Biochemist: The target is a cyclic nucleotide-binding domain-containing protein from Verrucomicrobiota: MTEKVPTTEEFRAGNVIIRQGDHGRAFYVLEKGAVEVVKDDVVLNVLMFPGTIFGEVSAILGKPRTSCVRARMPTTVTKYEGIDLEALVSQHPEIAVKMLETLAGRLEHTTQKLTDSL

The starting minibinder is: QTLEEVFERYGKEILKAWKIQAKNLKIYDEDLLILFLGLFLVKMYKYMKQGLSKEEAKQKILEYLAEETGISPDKWEKVAKIVFEKNGYDYN

Backbone model:
């Protein structure tokens, strides 16, 4: 997969950035605005902090998009394409740090819920 | 903050989550798969930059995983090969 130059993209409220079921391999960094993560018509999360990464799981694992991401308001993102985890770790360490911190935080939360259920 | 520092901070939590999810008869979380791959790659590149061969680096990582979890290096190598291969990364 050939790495492409990152691009800035803008979306209006309601525009779809990632469509559930698509095979896109891009991930995004939220620069301004807010997005909703929606799966099977259920809003799972709202991302609103600049620097937040989304779309990374399917991009890194090469799997179909498991959710839809759409702009909740006018939104600016940076789009990254053609970057697998090896390239991310070796060539984009600042992005990799933010991505891995995000994943670790989600995993810690998931692990805590499992522990609480036991 | 460096990638190495991130993984030293979260490495034990990643391995704890691995044990818990396996205990529930189960399917590894995709976040966990990415974190495991990332942990392995970051440590491998670190050791290779220090002059170790790829095989020496992999062995040190397997020993680290074994020491932290009590699960043998051989078992960890089988896990790592599966995780790399199924996600399109070359373990060898």
């Amino acid at each position: 997969m050939t790495e492409k130059v990152p691009t800035t993209e803008e979306f209006r409220a309601g525009n779809v950035i990632i469509r559930q079921g698509d095979h896109g391999r891009a991930f995004y960094v939220l620069e301004k605005g807010a997005v909703e993560v929606v799966k099977d018509d259920v809003v799972l999360n709202v991302l609103m902090f600049p620097g937040t990464i989304f779309g990374e799981v399917s991009a890194i694992l090469g799997k179909p998009r498991t959710s839809c991401v759409r702009a909740r308001m006018p939104t600016t993102v940076t789009k990254y394409e053609g970057i697998d985890l090896e390239a991310l770790v070796s060539q984009h360490p600042e992005i990799a740090v933010k991505m891995l911190e995000t994943l670790a935080g989600r995993l810690e939360h998931t692990t805590q819920k499992l522990t609480d259920s036991l | 903050q460096t990638l190495e520092e991130v993984f030293e901070r979260y490495g034990k939590e990643i391995l704890k989550a691995w044990k818990i999810q396996a205990k529930n008869l189960k399917i590894y979380d995709e976040d966990l798969l990415i974190l495991f791959l990332g942990l392995f790659l970051v440590k491998m590149y670190k050791y290779m930059k220090q002059g170790l061969s790829k095989e020496e680096a992999k062995q040190k990582i397997l020993e680290y995983l074994a020491e932290e979890t009590g699960i043998s290096p051989d078992k960890w190598e089988k896990v790592a090969k599966i995780v790399f291969e199924k996600n399109g990364y070359d373990y060898n």

Structural biologist: Every structure and binding outcome here is computed, not measured.

Biochemist: Binder Glu30, in helix 2, touches target Val57 and Leu61 and salt-bridges Lys63. Would Glu30Val beat the starting design?

Structural biologist: Probably not; they are predicted to be about even. Valine keeps both hydrophobic contacts without the salt bridge, which therefore seems dispensable.

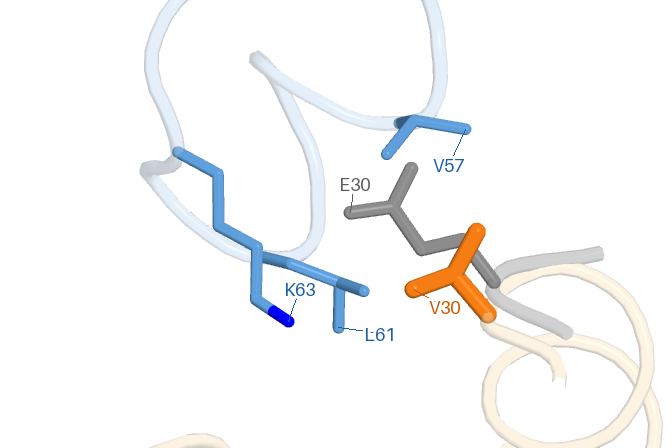
Glu30Val beside target Val57, Leu61 and Lys63, with the old side chain gray, the new orange and target residues blue. Only one of the repeated predictions is pictured each time, with dashes for its possible hydrogen bonds; only those that persist from model to model count as bonds in the text.

Biochemist: Binder Leu3, in helix 1, contacts target Val89, Pro93, Ala96 and Val97; Leu32 contacts target Leu107. Do Leu3Lys and Leu32Ile reduce affinity?

Structural biologist: Yes, sharply, in the prediction, and no reliable pose emerges. Lysine's charge may suit that nonpolar patch poorly, though either replacement could be responsible.

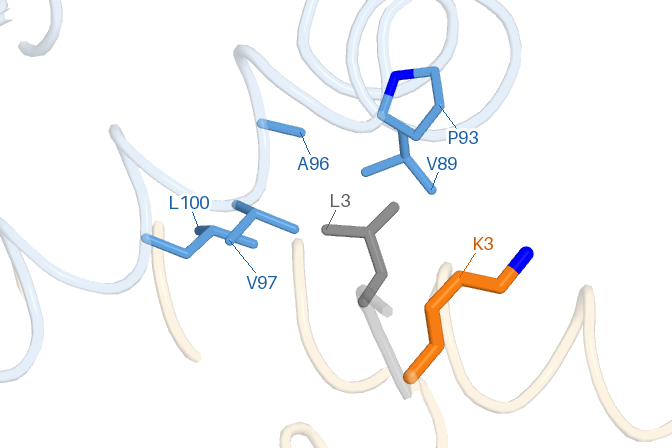
Leu3Lys overlaid on the earlier pose, near target Val89, Pro93, Ala96 and Val97.

Biochemist: Binder Ile20 grazes target Thr111, Leu114 and Thr115; Leu41, in helix 2, meets target Leu85 and Glu86. Would Ile20Glu with Leu41Tyr be an upgrade?

Structural biologist: Yes, a predicted upgrade, and this becomes the running best. Glu20 makes no stable contact, while Tyr41 meets target Glu86 and Val89. A broad ring with a polar tip plausibly suits that mixed surface, but credit belongs to the pair.

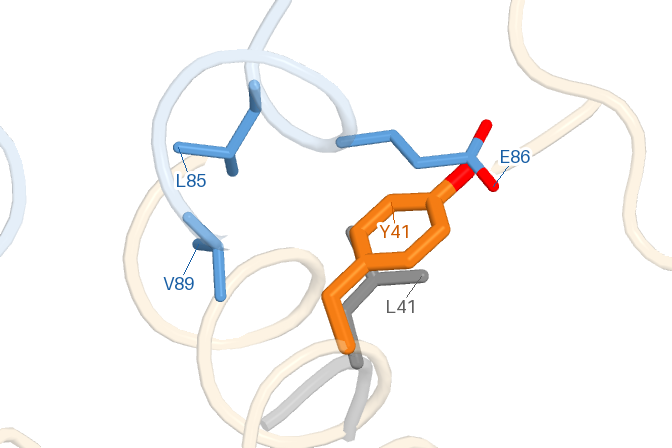
Leu41Tyr with target Leu85, Glu86 and Val89.

Biochemist: Binder Tyr10 lies against target Ala104 and Gly105, and Ile34 against target Val57, Ile60, Leu61 and Leu103. Are Tyr10His and Ile34Met tolerated?

Structural biologist: No, predicted affinity is lost. His10 keeps only Ala104, while Met34 keeps isoleucine's partners and adds target Met99. The smaller ring or methionine's flexibility may be the cost.

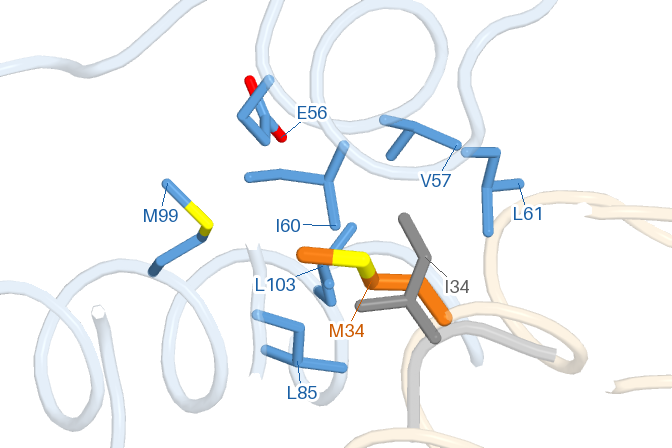
Ile34Met among target Val57, Ile60, Leu61, Met99 and Leu103.

Biochemist: Binder Tyr41 touches target Glu86 and Val89. Binder Tyr89, in a loop, contacts target Ile60, Asp84 and Leu85, hydrogen-bonding to the Ile60 and Leu85 backbone. Would Tyr41Lys plus Tyr89Met help or hurt?

Structural biologist: Hurt badly, by prediction, leaving the pose uncertain. Both rings disappear, and methionine lacks tyrosine's hydrogen-bonding hydroxyl; either loss could matter.

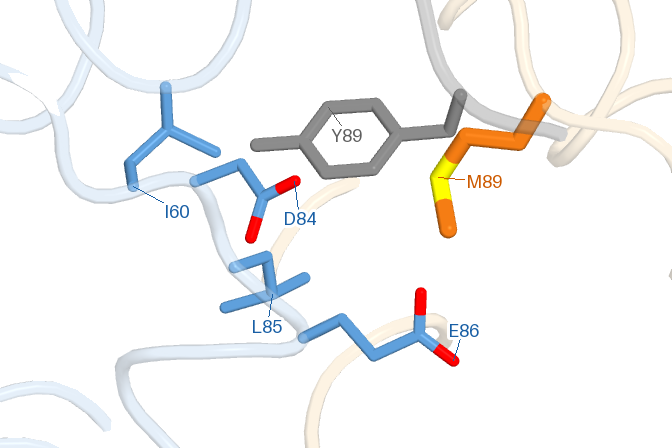
Tyr89Met near target Ile60, Asp84, Leu85 and Glu86.

Biochemist: Binder Leu33 rests on target Leu61. Should I prioritize Leu33Trp?

Structural biologist: No, predicted binding falls. Tryptophan finds no lasting contact, and binder Leu35 loses target Leu103. The bulky ring probably fits poorly here.

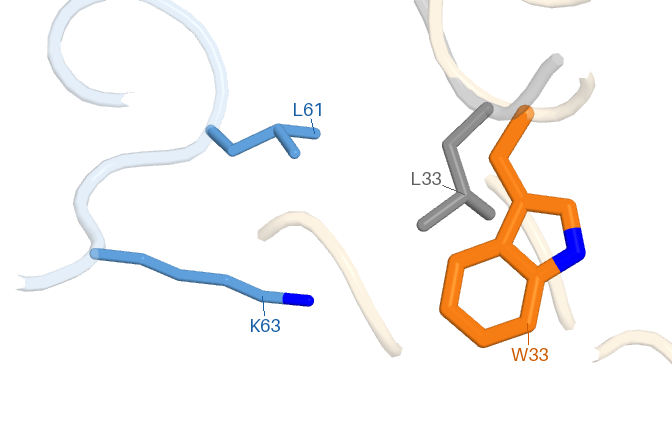
Leu33Trp near target Leu61 and Lys63.

Biochemist: Binder Arg9 salt-bridges target Glu101; Leu35 contacts target Leu100, Leu103 and Ala104. Would Arg9Glu with Leu35Ile beat the running best?

Structural biologist: Probably not; it is predicted to fall short. Glu9 puts negative charge beside Glu101, and Ile35 loses Leu100. Repulsion and poorer packing could both contribute.

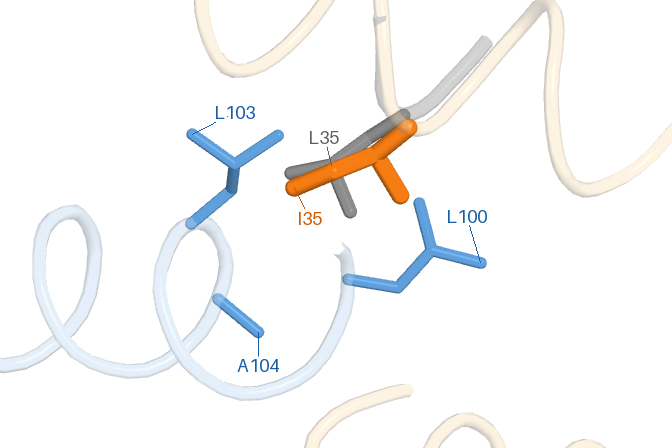
Leu35Ile with target Leu100, Leu103 and Ala104.

Biochemist: Binder Arg9 pairs with target Glu101, and Leu32 touches target Leu107. Do Arg9Phe and Leu32Glu weaken binding?

Structural biologist: Yes, greatly, the prediction says. Phe9 has no consistent partner, and Glu32 still touches Leu107. Losing the salt bridge or pressing a carboxylate against leucine may explain it.

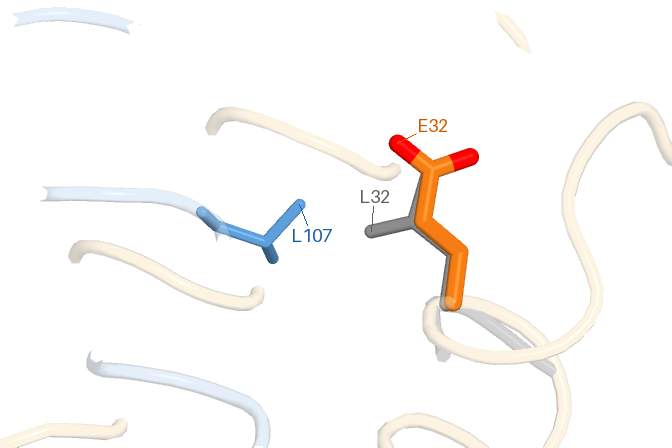
Leu32Glu beside target Leu107.

Biochemist: Binder Glu30 still meets target Val57, Leu61 and Lys63. Would Glu30Gln be an upgrade?

Structural biologist: No, more of a wash in predicted binding. Like valine, glutamine keeps Val57 and Leu61 without the salt bridge, again suggesting the charge adds little.

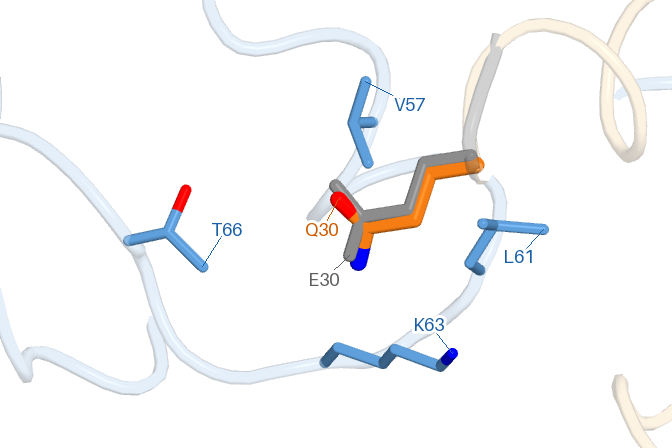
Glu30Gln with target Val57, Leu61, Lys63 and Thr66.

Biochemist: Binder Leu37 brushes target Leu61 and Leu85; Val42 touches target Val89. Are Leu37Asp and Val42Thr tolerated?

Structural biologist: No, predicted affinity plunges, with no dependable pose. Both put polar groups by hydrophobic residues, where shedding water is probably costly.

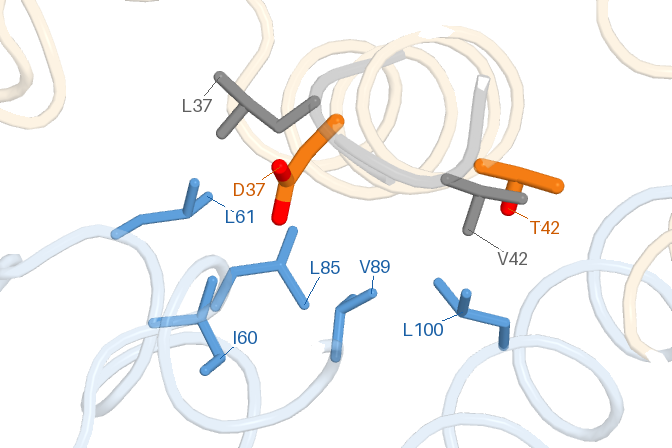
Leu37Asp and Val42Thr overlaid on the earlier pose, near target Leu61, Leu85 and Val89.

Biochemist: Binder Ile14 contacts target Leu107, and Tyr41 target Glu86 and Val89. Would Ile14Leu with Tyr41Met help or hurt?

Structural biologist: It is expected to hurt severely, and the binder cannot be confidently placed. Both new residues are hydrophobic, so shape may matter at one or both sites.

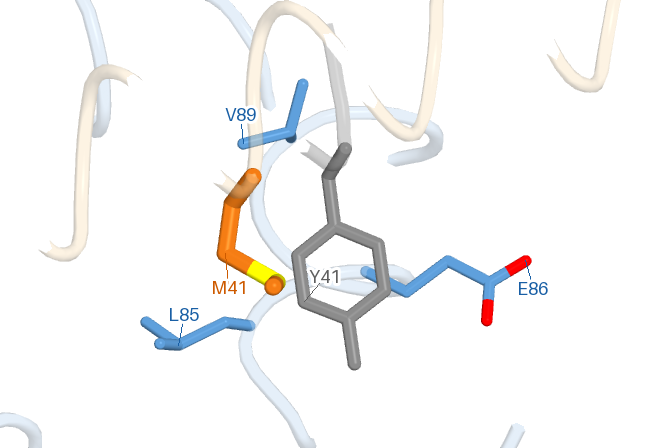
Tyr41Met near target Leu85, Glu86 and Val89.

Biochemist: Binder Val6 touches target Leu100 and Glu101; Asp31 touches target Leu103 and salt-bridges Arg106. Should I prioritize Val6Lys with Asp31Ile?

Structural biologist: No, computed binding drops. Lys6 loses Leu100, Ile31 touches Leu103 and Arg106 without pairing charges, and binder Arg9 loses its bridge to target Glu101. Any of these losses might count.

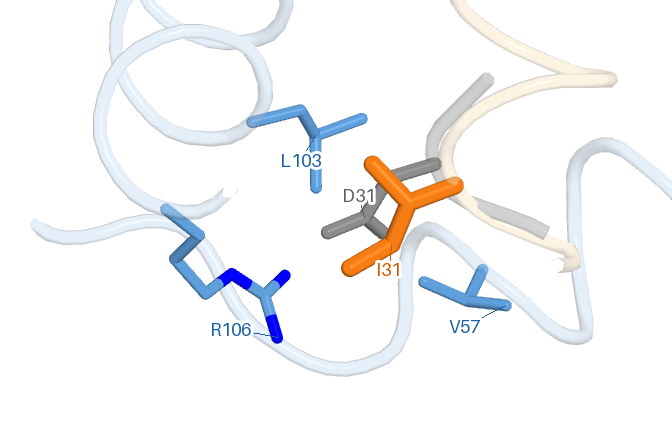
Asp31Ile with target Val57, Leu103 and Arg106.

Biochemist: Binder Tyr10 covers target Ala104 and Gly105; Ile34 nestles among target Val57, Ile60, Leu61 and Leu103. Would Tyr10Leu with Ile34Phe beat the running best?

Structural biologist: Probably not; it is predicted to fall far short. Leu10 trades Gly105 for target Glu108. Phe34 loses Leu61 but reaches target Glu56, Leu85 and Met99, while binder Tyr89 loses its hydrogen bond to Leu85. The ring may push its neighbors out of place.

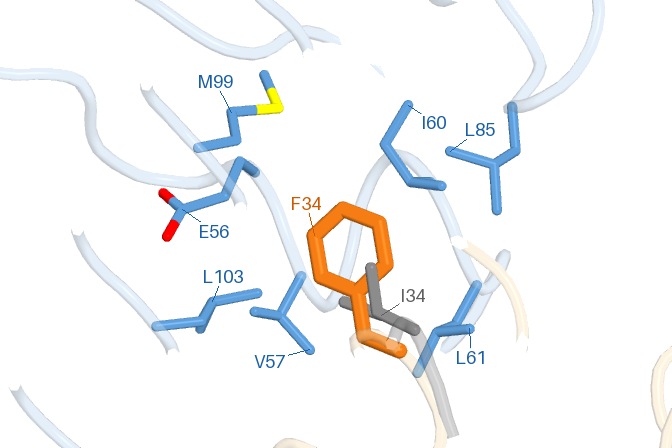
Ile34Phe among target Glu56, Val57, Ile60, Leu61, Leu85, Met99 and Leu103.

Biochemist: Does Ile34Phe alone, in that same hydrophobic pocket, reduce affinity?

Structural biologist: Yes, predicted affinity falls steeply, and no convincing pose remains. This replacement suffices for a large loss, suggesting the pocket prefers a compact side chain.

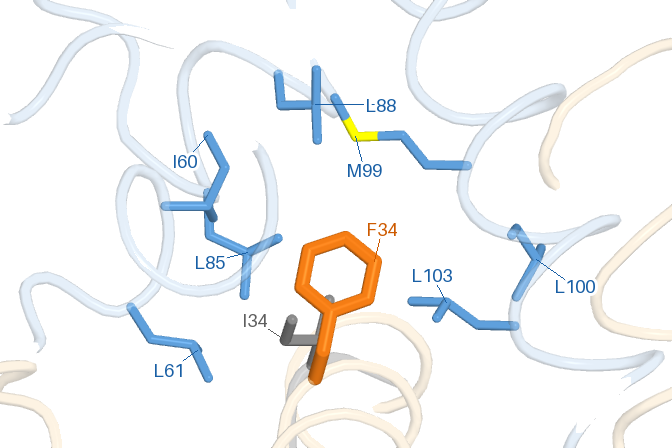
Ile34Phe near target Ile60, Leu61, Leu85, Met99 and Leu103.

Biochemist: In the running best, binder Leu3 touches target Ala96 and Val97. Would Leu3Pro be an upgrade?

Structural biologist: Yes, a predicted upgrade, and it is carried forward. Pro3 contacts target Pro93 and Val97, and binder Val6 gains Val97. Proline is often comfortable at a helix's start, and its small nonpolar ring may fit more snugly.

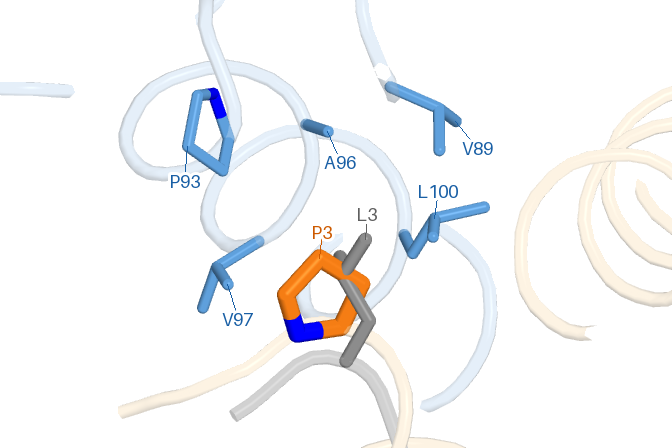
Leu3Pro with target Pro93, Ala96 and Val97.

Biochemist: Binder Leu33 touches target Leu61, and Tyr41 now spans target Leu85, Glu86 and Val89. Are Leu33Tyr and Tyr41Ile tolerated?

Structural biologist: No, much predicted affinity is lost, and the pose is unresolved. A ring at 33 and removal of the ring at 41 both echo earlier setbacks, but their effects cannot be separated.

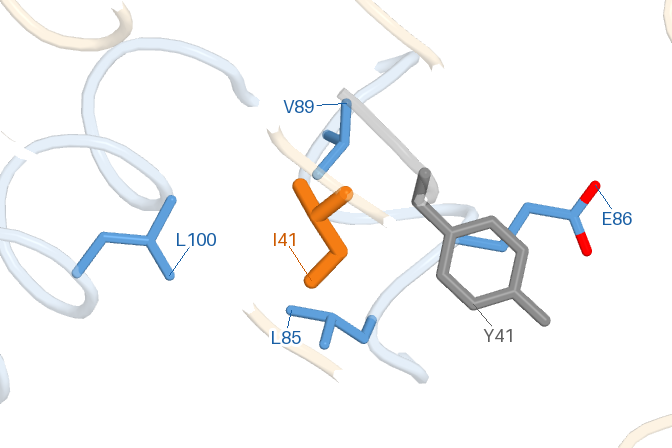
Tyr41Ile overlaid on the earlier pose, near target Leu85, Glu86 and Val89.

Biochemist: Binder Glu30 contacts target Val57, Leu61 and Lys63; Gly38, also in helix 2, scarcely reaches target Leu85 and Leu100. Would Glu30Pro with Gly38Ile help or hurt?

Structural biologist: Help, by prediction, making this the running best. Pro30 keeps only Val57, Ile38 contacts target Met99 and Leu100, and binder Leu37 settles against target Leu85. Isoleucine plausibly fills a gap, while proline may steady the helix's beginning; neither is assessed alone.

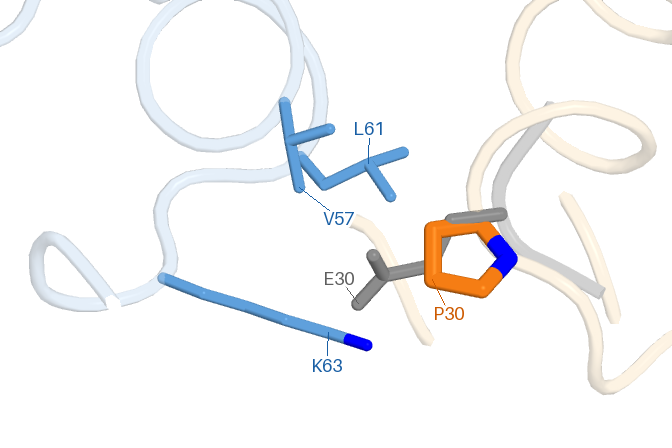
Glu30Pro near target Val57, Leu61 and Lys63.

Biochemist: Which design is best overall?

Structural biologist: The one carrying Leu3Pro, Ile20Glu, Glu30Pro, Gly38Ile and Leu41Tyr, with a confidently modelled interface and far better predicted binding than the start: QTPEEVFERYGKEILKAWKEQAKNLKIYDPDLLILFLILFYVKMYKYMKQGLSKEEAKQKILEYLAEETGISPDKWEKVAKIVFEKNGYDYN

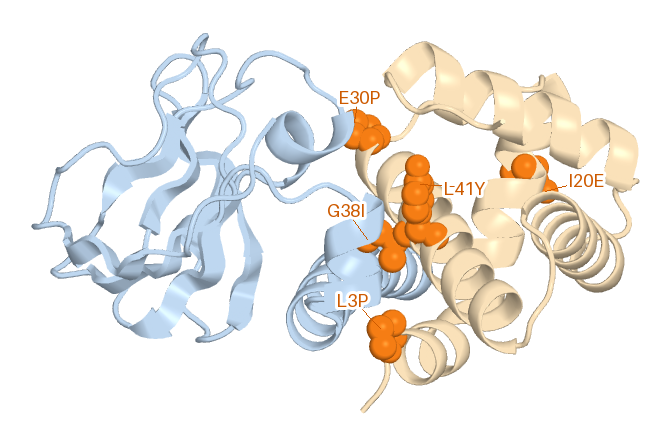
The final complex, with the target pale blue, the binder pale orange and changed side chains as orange spheres.

Biochemist: What does this target want from a binder?

Structural biologist: The predictions favor closely fitted hydrophobic side chains along binder helix 2: Ile34 among target Val57, Ile60, Leu61 and Leu103, Leu35 and Ile38 against target Leu100, and Leu33, Leu37 and Val42 alongside. Binder helix 1 adds Pro3 and Val6 against target Val97, Tyr10 over target Ala104, and Ile14 on target Leu107.

They also favor tyrosine at binder 41, spanning target Leu85 to Val89, tyrosine at binder 89 for backbone hydrogen bonding, and Asp31 facing target Arg106, though that evidence comes from paired replacements. Binder position 30 is permissive and needs no charge.

They disfavor large rings at binder 33 and 34 and, less certainly, charges at 3, 6, 32 and 37 or an acid facing target Glu101. Touching more target residues is no guarantee of better predicted binding; fit appears to matter more.